# Supplementary Note: Residue Changes in a Minibinder Against an Archaeal PRC-Barrel Domain Protein

The target was the PRC-barrel domain-containing protein from Candidatus Woesearchaeota archaeon.

Target sequence: MGDKRESIEIISNVDRNILKFESIRDYIGKRIVSKSGKTIGTIRDVLFTEKGIRGFIVHRFFTRFYVDRSFFNTVGNKAMLSINPVILLTGKVVFDADGKRLGKVVNVNRKNNSNDFESITVKKRFFLKGIDIPKSEIDVMKNNIILNKTYE

Starting binder sequence: DVELTVKAERAPDGTLLLVIIVRESDGEVHTAAFPIPEADDPYADDWIANARQFIALNLDLFVGEEDEEALRRLLQ

All structures and all effects on binding described here were computed by a model, and none was tested at the bench.

## Helix 1, strand 2 and the loop after the helix

Step 1 combined three changes in the binder: I20T in strand 2, and W47F and F54Y in helix 1. Carrying all three, the binder was predicted to attach to the target far less firmly, and the starting design stayed the working design. Before the changes, Phe54 lay against the target's Phe61, Phe62 and Phe126, Trp47 made slight contact with the target's Phe62, and Ile20 had no lasting contact. The model could not place the variant reliably, so its new contacts cannot be read. Threonine is more polar than isoleucine, which may have suited this phenylalanine-rich surface poorly, but the three effects cannot be separated.

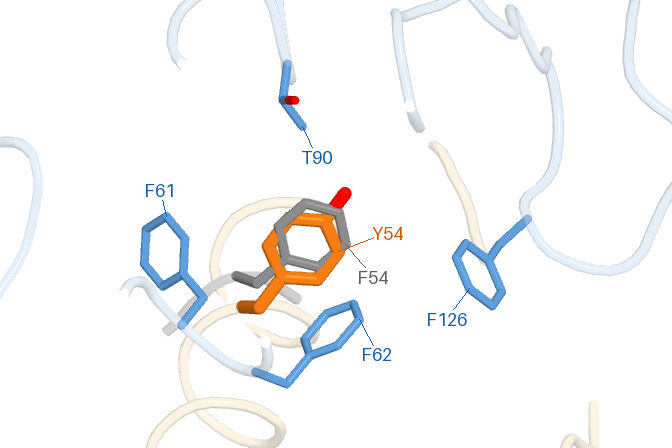
Close-up of F54Y near the target's Phe61, Phe62, Thr90 and Phe126, with the old side chain in gray, the new one in orange and target residues in blue. In every panel, a dashed line is a polar contact in that particular model; the text counts only contacts that most of the models share.

Step 2 made one change, N58Y, in the loop after helix 1. Engagement of the target by the N58Y variant was predicted to wane, and the working design was kept. Asn58 had shown no steady contact with the target, and the tyrosine could not be placed with confidence. The much larger side chain may simply have been hard to accommodate there, though the contacts neither support nor exclude this.

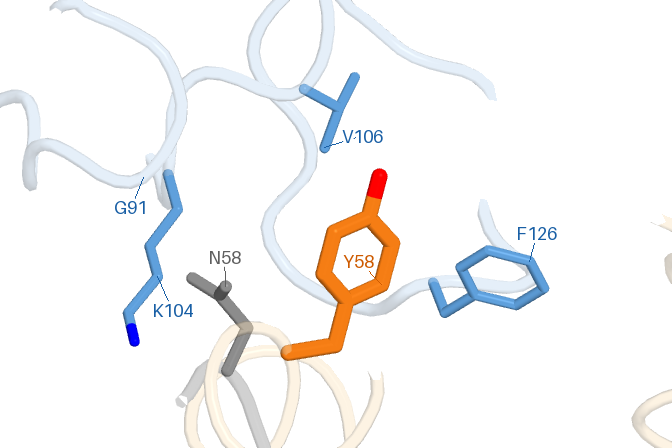
Close-up of N58Y near the target's Gly91, Lys104, Val106 and Phe126.

Step 3 paired I20K in strand 2 with V63K in the loop before helix 2. The predicted effect of I20K and V63K on binding was strongly detrimental, and neither was carried forward. Ile20 had no steady partner at this stage, while Val63 lightly touched the target's Arg125. The modelled position of the variant was again too uncertain to interpret. A plausible reason is charge: lysine at position 63 would bring a positive group near a positively charged arginine. The pair leaves open how much each change contributed.

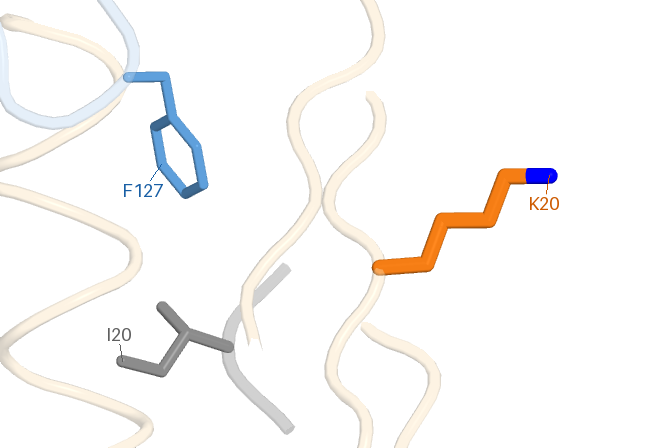
Close-up of I20K, with the variant laid onto the earlier design's pose, near the target's Phe127.

## Strand 3 and the loop that follows it

Step 4 joined P37W, in the loop after strand 3, with F54Y in helix 1. Against the working design, the P37W and F54Y variant was predicted to win on affinity, and it became the new working design. Residue 37 went from a glancing touch to firm packing against the target's Arg64. Tyr54 still lay against the target's Phe61 and Phe62, but its contact with Phe126 was no longer listed. The broad tryptophan ring probably covered more of the arginine side chain than proline had, yet the gain belongs to the pair and cannot be assigned to either change.

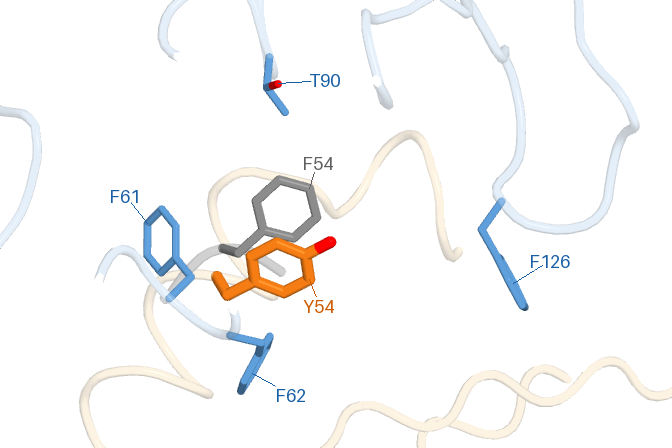
Close-up of F54Y near the target's Phe61, Phe62, Thr90 and Phe126.

Step 5 made one change, H30Y, in strand 3. Carrying H30Y, the binder was predicted to attach to the target more firmly, and the change was kept. His30 had rested on the target's Phe126 and Phe127; Tyr30 kept the contact with Phe127, and the binder's Ile20 now met that residue too. Tyrosine has a larger and less polar ring than histidine, which likely suited an aromatic neighbor.

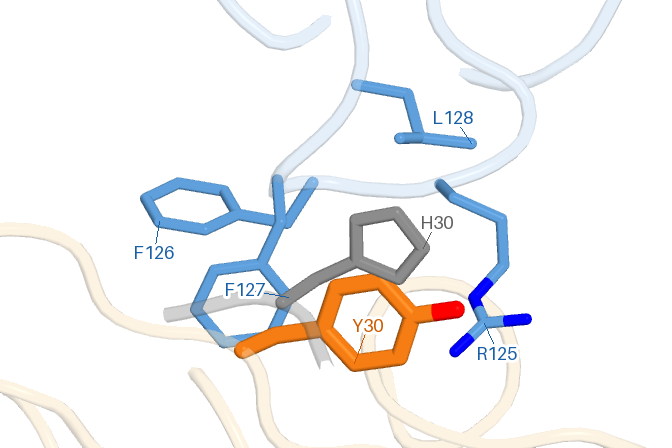
Close-up of H30Y near the target's Arg125, Phe126, Phe127 and Leu128.

Step 6 made one change, D41E, in the loop between strand 3 and helix 1. Engagement of the target by the D41E variant was predicted to intensify, and the change was kept. The contacts do not explain why. Asp41 had brushed the target's Arg64, whereas Glu41 had no steady partner. Elsewhere, the binder's Asn50 gained contact with the target's His59, while Trp47 lost Thr63 and Arg64, and Leu57 lost Phe61. The negative charge was retained on a slightly longer side chain.

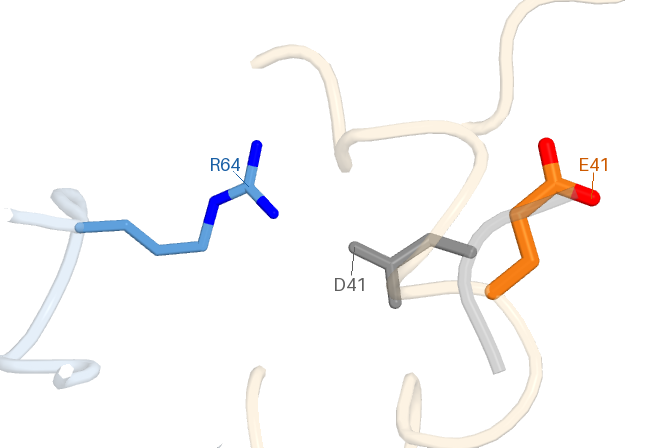
Close-up of D41E near the target's Arg64.

Step 7 made one change, W37F, in the same loop. The predicted effect of W37F on binding was neutral, and the working design kept its tryptophan. Both side chains packed against the target's Arg64. It seems that either aromatic ring could cover the arginine adequately.

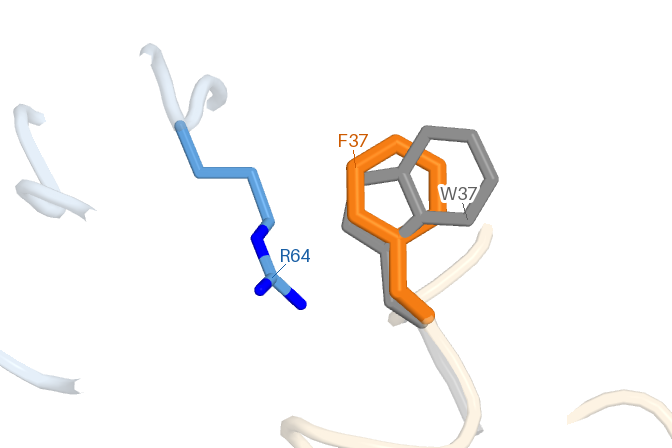
Close-up of W37F near the target's Arg64.

## The two strands facing the target's phenylalanines

Step 8 made one change, A32F, in strand 3. Against the working design, the A32F variant was predicted to lose on affinity, and alanine was retained. Ala32 had sat against the target's Phe127; Phe32 reached both Phe126 and Phe127. In exchange, the binder's own Val22 and Phe62 lost their contacts with the target's Phe127. The bulkier ring probably crowded out neighbors that had shared this surface.

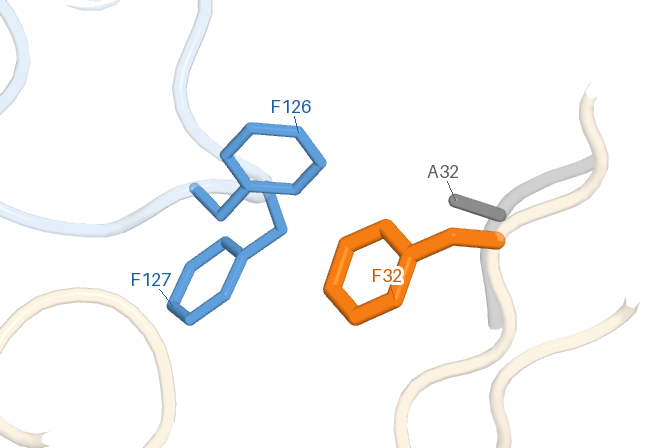
Close-up of A32F near the target's Phe126 and Phe127.

Step 9 combined L18V and E24N, both in strand 2. Carrying L18V and E24N, the binder was predicted to attach to the target less firmly, and neither change was kept. Leu18 had packed against the target's Phe62, and Glu24 had formed a salt bridge with Arg125; both contacts vanished. Asn50 also lost its contact with the target's His59, while the backbone of the binder's Asp60 gained a hydrogen bond to Arg125. Asparagine carries no charge to pair with an arginine, and valine is shorter than leucine, so either loss could have contributed.

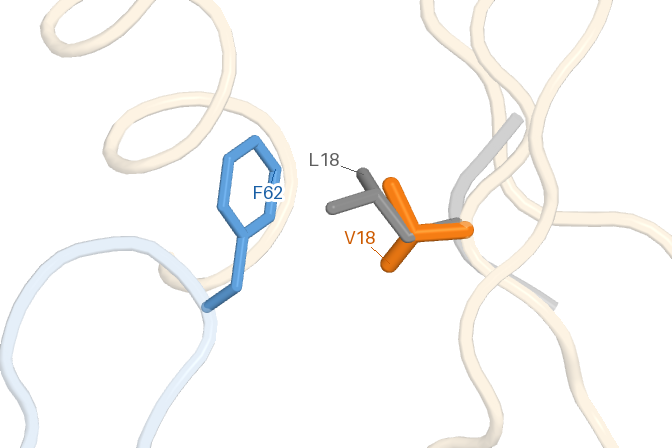
Close-up of L18V near the target's Phe62.

## Helix 1 and the strands beside it

Step 10 combined Y54A in helix 1 with F62W in the loop before helix 2. Engagement of the target by the Y54A and F62W variant was predicted to wane sharply, and the working design stood. Tyr54 had covered the target's Phe61, Phe62 and Phe126, but Ala54 kept only Phe61. At position 62, the backbone hydrogen bond to the target's Arg125 survived, while contact with Phe127 was lost. The whole binder also shifted, and Ile20 and Val22 lost their phenylalanine partners. Removing the large ring at position 54 probably left a gap, although the tryptophan may have shared in the harm.

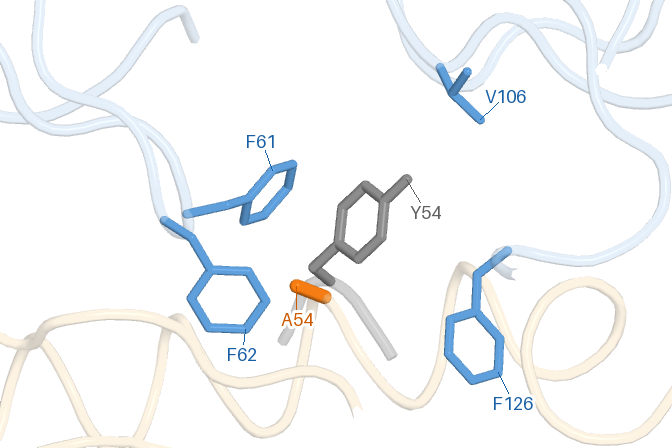
Close-up of Y54A near the target's Phe61, Phe62, Val106 and Phe126.

Step 11 combined L18I in strand 2 with Y54W in helix 1. The predicted effect of L18I and Y54W on binding was strongly detrimental, and both were set aside. Trp54 kept all three phenylalanine contacts of Tyr54, and the binder's Trp47 even gained contacts with the target's His59, Thr63 and Arg64. Ile18, however, lost leucine's contact with the target's Phe62, and Asn50 lost His59. The differently branched isoleucine may have filled the space less well, but these losses look small beside the size of the predicted drop.

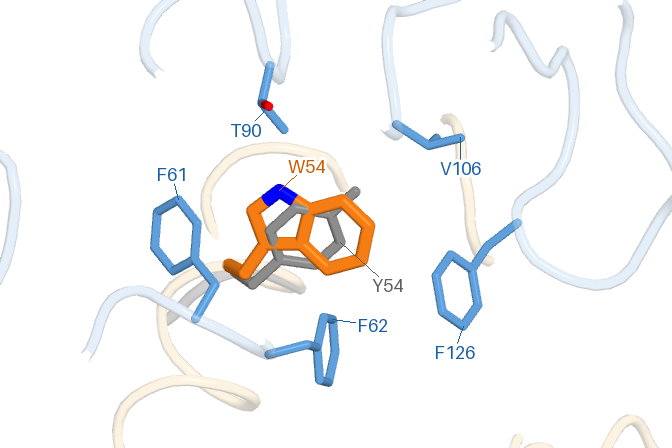
Close-up of Y54W near the target's Phe61, Phe62, Thr90, Val106 and Phe126.

Step 12 combined Y30H in strand 3 with W47D and N50E in helix 1. Against the working design, the Y30H, W47D and N50E variant was predicted to lose on affinity, and none of the three was kept. New polar contacts did appear: Asp47 formed salt bridges with the target's Arg44 and Arg64, and Glu50 hydrogen-bonded to His59 and to the backbone of Phe61. Meanwhile, the binder's Asp46 lost its salt bridge with Arg44, and Ile20 lost the target's Phe62. The added charges may have partly replaced an existing attraction instead of adding to it.

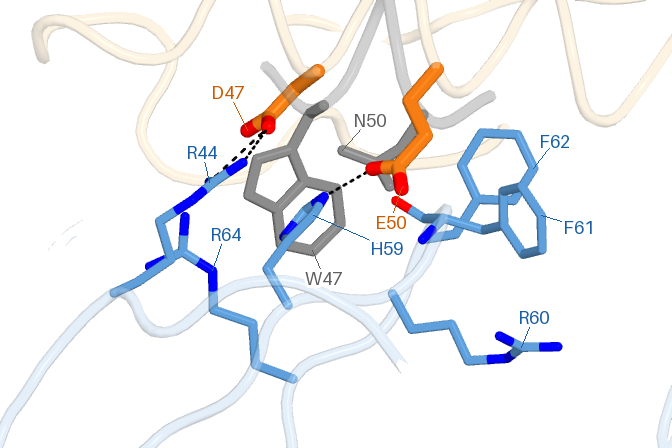
Close-up of W47D and N50E near the target's Arg44, His59, Arg60, Phe61, Phe62 and Arg64.

Step 13 made one change, Y30V, in strand 3. Carrying Y30V, the binder was predicted to attach to the target less firmly, and tyrosine stayed. Both residues touched the target's Phe127, so the contact list alone does not separate them. Valine is smaller and has no aromatic ring, which probably made its contact poorer.

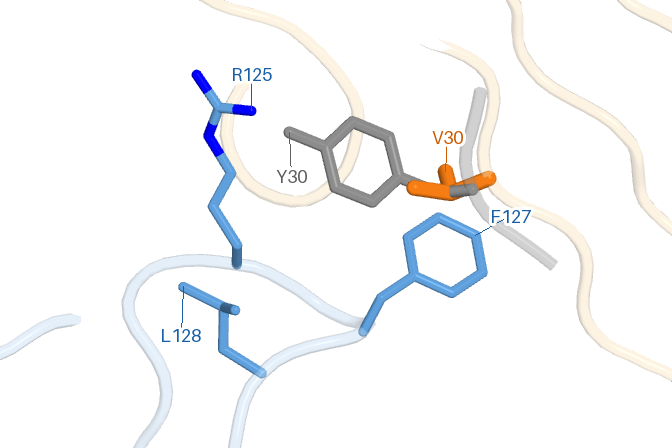
Close-up of Y30V near the target's Arg125, Phe127 and Leu128.

Step 14 made one change, I20Q, in strand 2. Engagement of the target by the I20Q variant was predicted to wane sharply, and isoleucine was kept. Ile20 had come to rest on the target's Phe62, but Gln20 found no steady partner. Leu18 lost Phe62, Val22 lost Phe127 and Glu24 lost its salt bridge with Arg125, while the binder's Leu61 gained Phe126. A polar side chain was likely a poor match for this greasy patch.

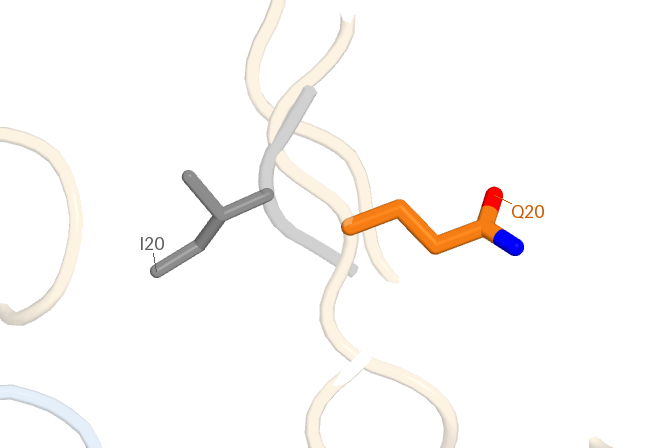
Close-up of I20Q, with the old binder laid onto the new pose and no target residue close enough to be drawn.

Step 15 combined V22H in strand 2 with N50Y in helix 1. The predicted effect of V22H and N50Y on binding was strongly detrimental, and the working design was unchanged. Val22 had packed against the target's Phe127 and Asn50 against His59. The variant's placement was too doubtful to show what replaced those contacts. Histidine's greater polarity may have counted against it beside a phenylalanine, but the pair cannot be untangled.

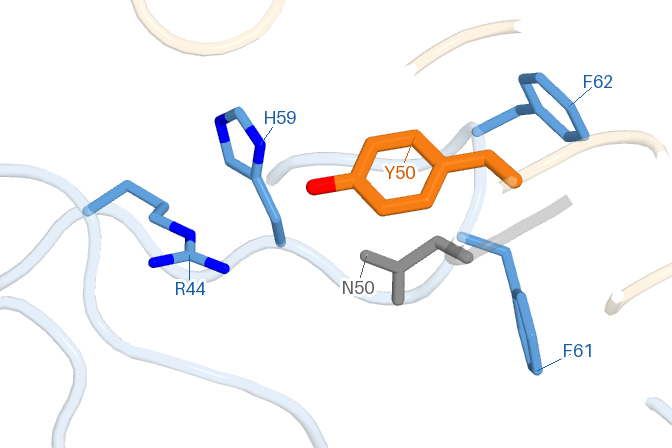
Close-up of N50Y near the target's Arg44, His59, Phe61 and Phe62.

## The loop near Arg64 and the start of helix 1

Step 16 made one change, A39Q, in the loop after strand 3. Against the working design, the A39Q variant was predicted to tie on affinity, and alanine remained. Ala39 had no steady contact, whereas Gln39 packed against the target's Arg64, and the side chain of Asn50 gained a hydrogen bond to the backbone of the target's Phe61. These additions brought no predicted benefit, perhaps because a flexible glutamine gives up freedom when it is held in place.

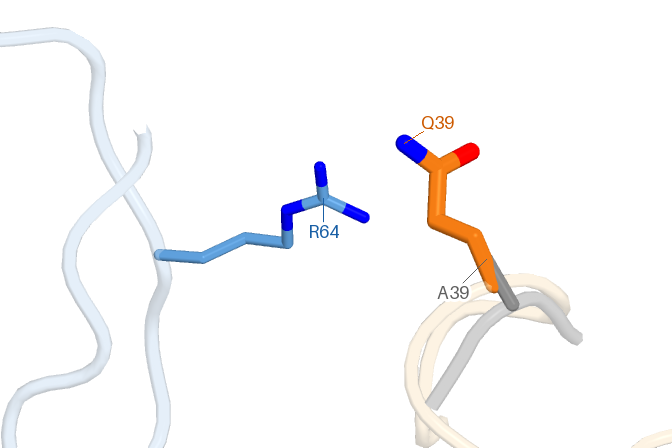
Close-up of A39Q near the target's Arg64.

Step 17 combined D1H at the start of the chain with W37P and A39S in the loop after strand 3. Carrying D1H, W37P and A39S, the binder was predicted to attach to the target more firmly, and all three were kept. Position 37 thus returned to its starting residue, and Pro37 still packed against the target's Arg64. Ser39 formed a hydrogen bond with that arginine, while residue 1 touched nothing steadily before or after. Tyr43 gained the target's Ile28, and Trp47 gained Thr63 and Arg64. The small, polar serine may have helped, but no step tested it alone.

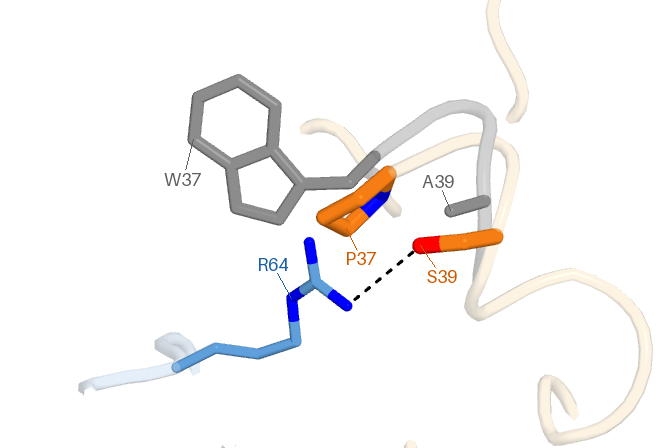
Close-up of W37P and A39S near the target's Arg64.

Step 18 made one change, W47F, in helix 1. Engagement of the target by the W47F variant was predicted to wane, and tryptophan was retained. Trp47 had spanned the target's His59, Phe62, Thr63 and Arg64; Phe47 kept His59 alone. Tyr43 also lost Ile28, and Asn50 lost its hydrogen bond to the backbone of Phe61, though Ile20 gained Phe127. The smaller ring probably could not cover the same area.

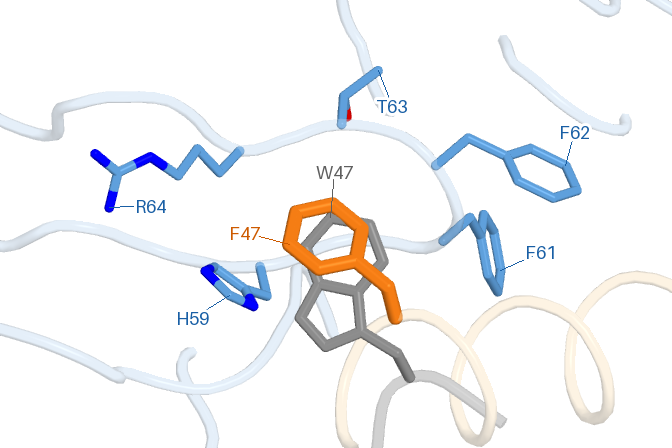
Close-up of W47F near the target's His59, Phe61, Phe62, Thr63 and Arg64.

## The resulting interface

The working design from step 17 was the best overall, with binding predicted to be far stronger than that of the starting design. It differed from the start by D1H, H30Y, A39S, D41E and F54Y.

Final binder sequence: HVELTVKAERAPDGTLLLVIIVRESDGEVYTAAFPIPESDEPYADDWIANARQYIALNLDLFVGEEDEEALRRLLQ

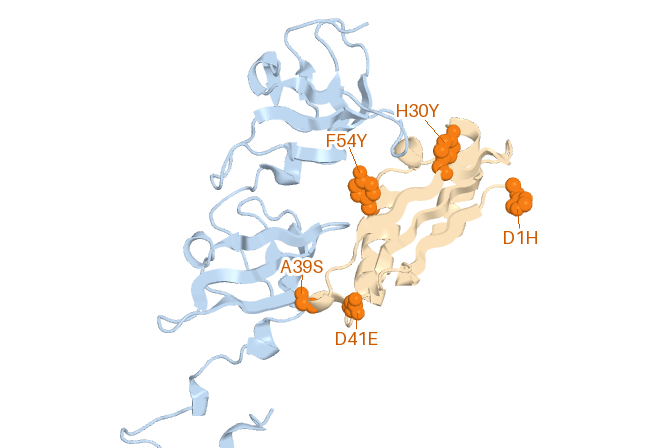
The whole final complex, with the target in pale blue, the binder in pale orange and the side chains that differ from the start shown as orange spheres.

## What this target wants from a binder

The predictions favor a greasy, partly aromatic surface against the target's Phe61, Phe62, Phe126 and Phe127, edged with negative charge where the target presents arginine and lysine.

In the strands, position 20 calls for a nonpolar side chain: glutamine alone was costly, and threonine and lysine appeared only in failing combinations. Position 30 favors tyrosine over valine and histidine. Position 32 favors small alanine over phenylalanine. Leucine at 18, valine at 22 and glutamate at 24 look worth keeping, though their replacements were tested only alongside other changes.

In helix 1, position 47 favors tryptophan, whose breadth phenylalanine did not match. Tyrosine at 54 belongs to the best design, but its own contribution was never isolated. Asparagine at 50 also seems sensible to keep, on similarly mixed evidence. In the loop after the helix, asparagine at 58 was favored over bulky tyrosine.

Near the target's Arg64, position 37 tolerated tryptophan and phenylalanine equally, and proline served well in combination. Serine at 39 is promising but unproven alone, and glutamate at 41 was favored over aspartate for reasons the contacts do not reveal. The binder's Asp46 and Asp60, never changed here, form modelled salt bridges with the target's Arg44 and with Arg101 and Lys104, respectively, so their negative charges are reasonable to preserve.

The predictions advise against polar residues in the greasy center, extra bulk where neighbors already fill the space, and new contacts gained at the expense of established ones.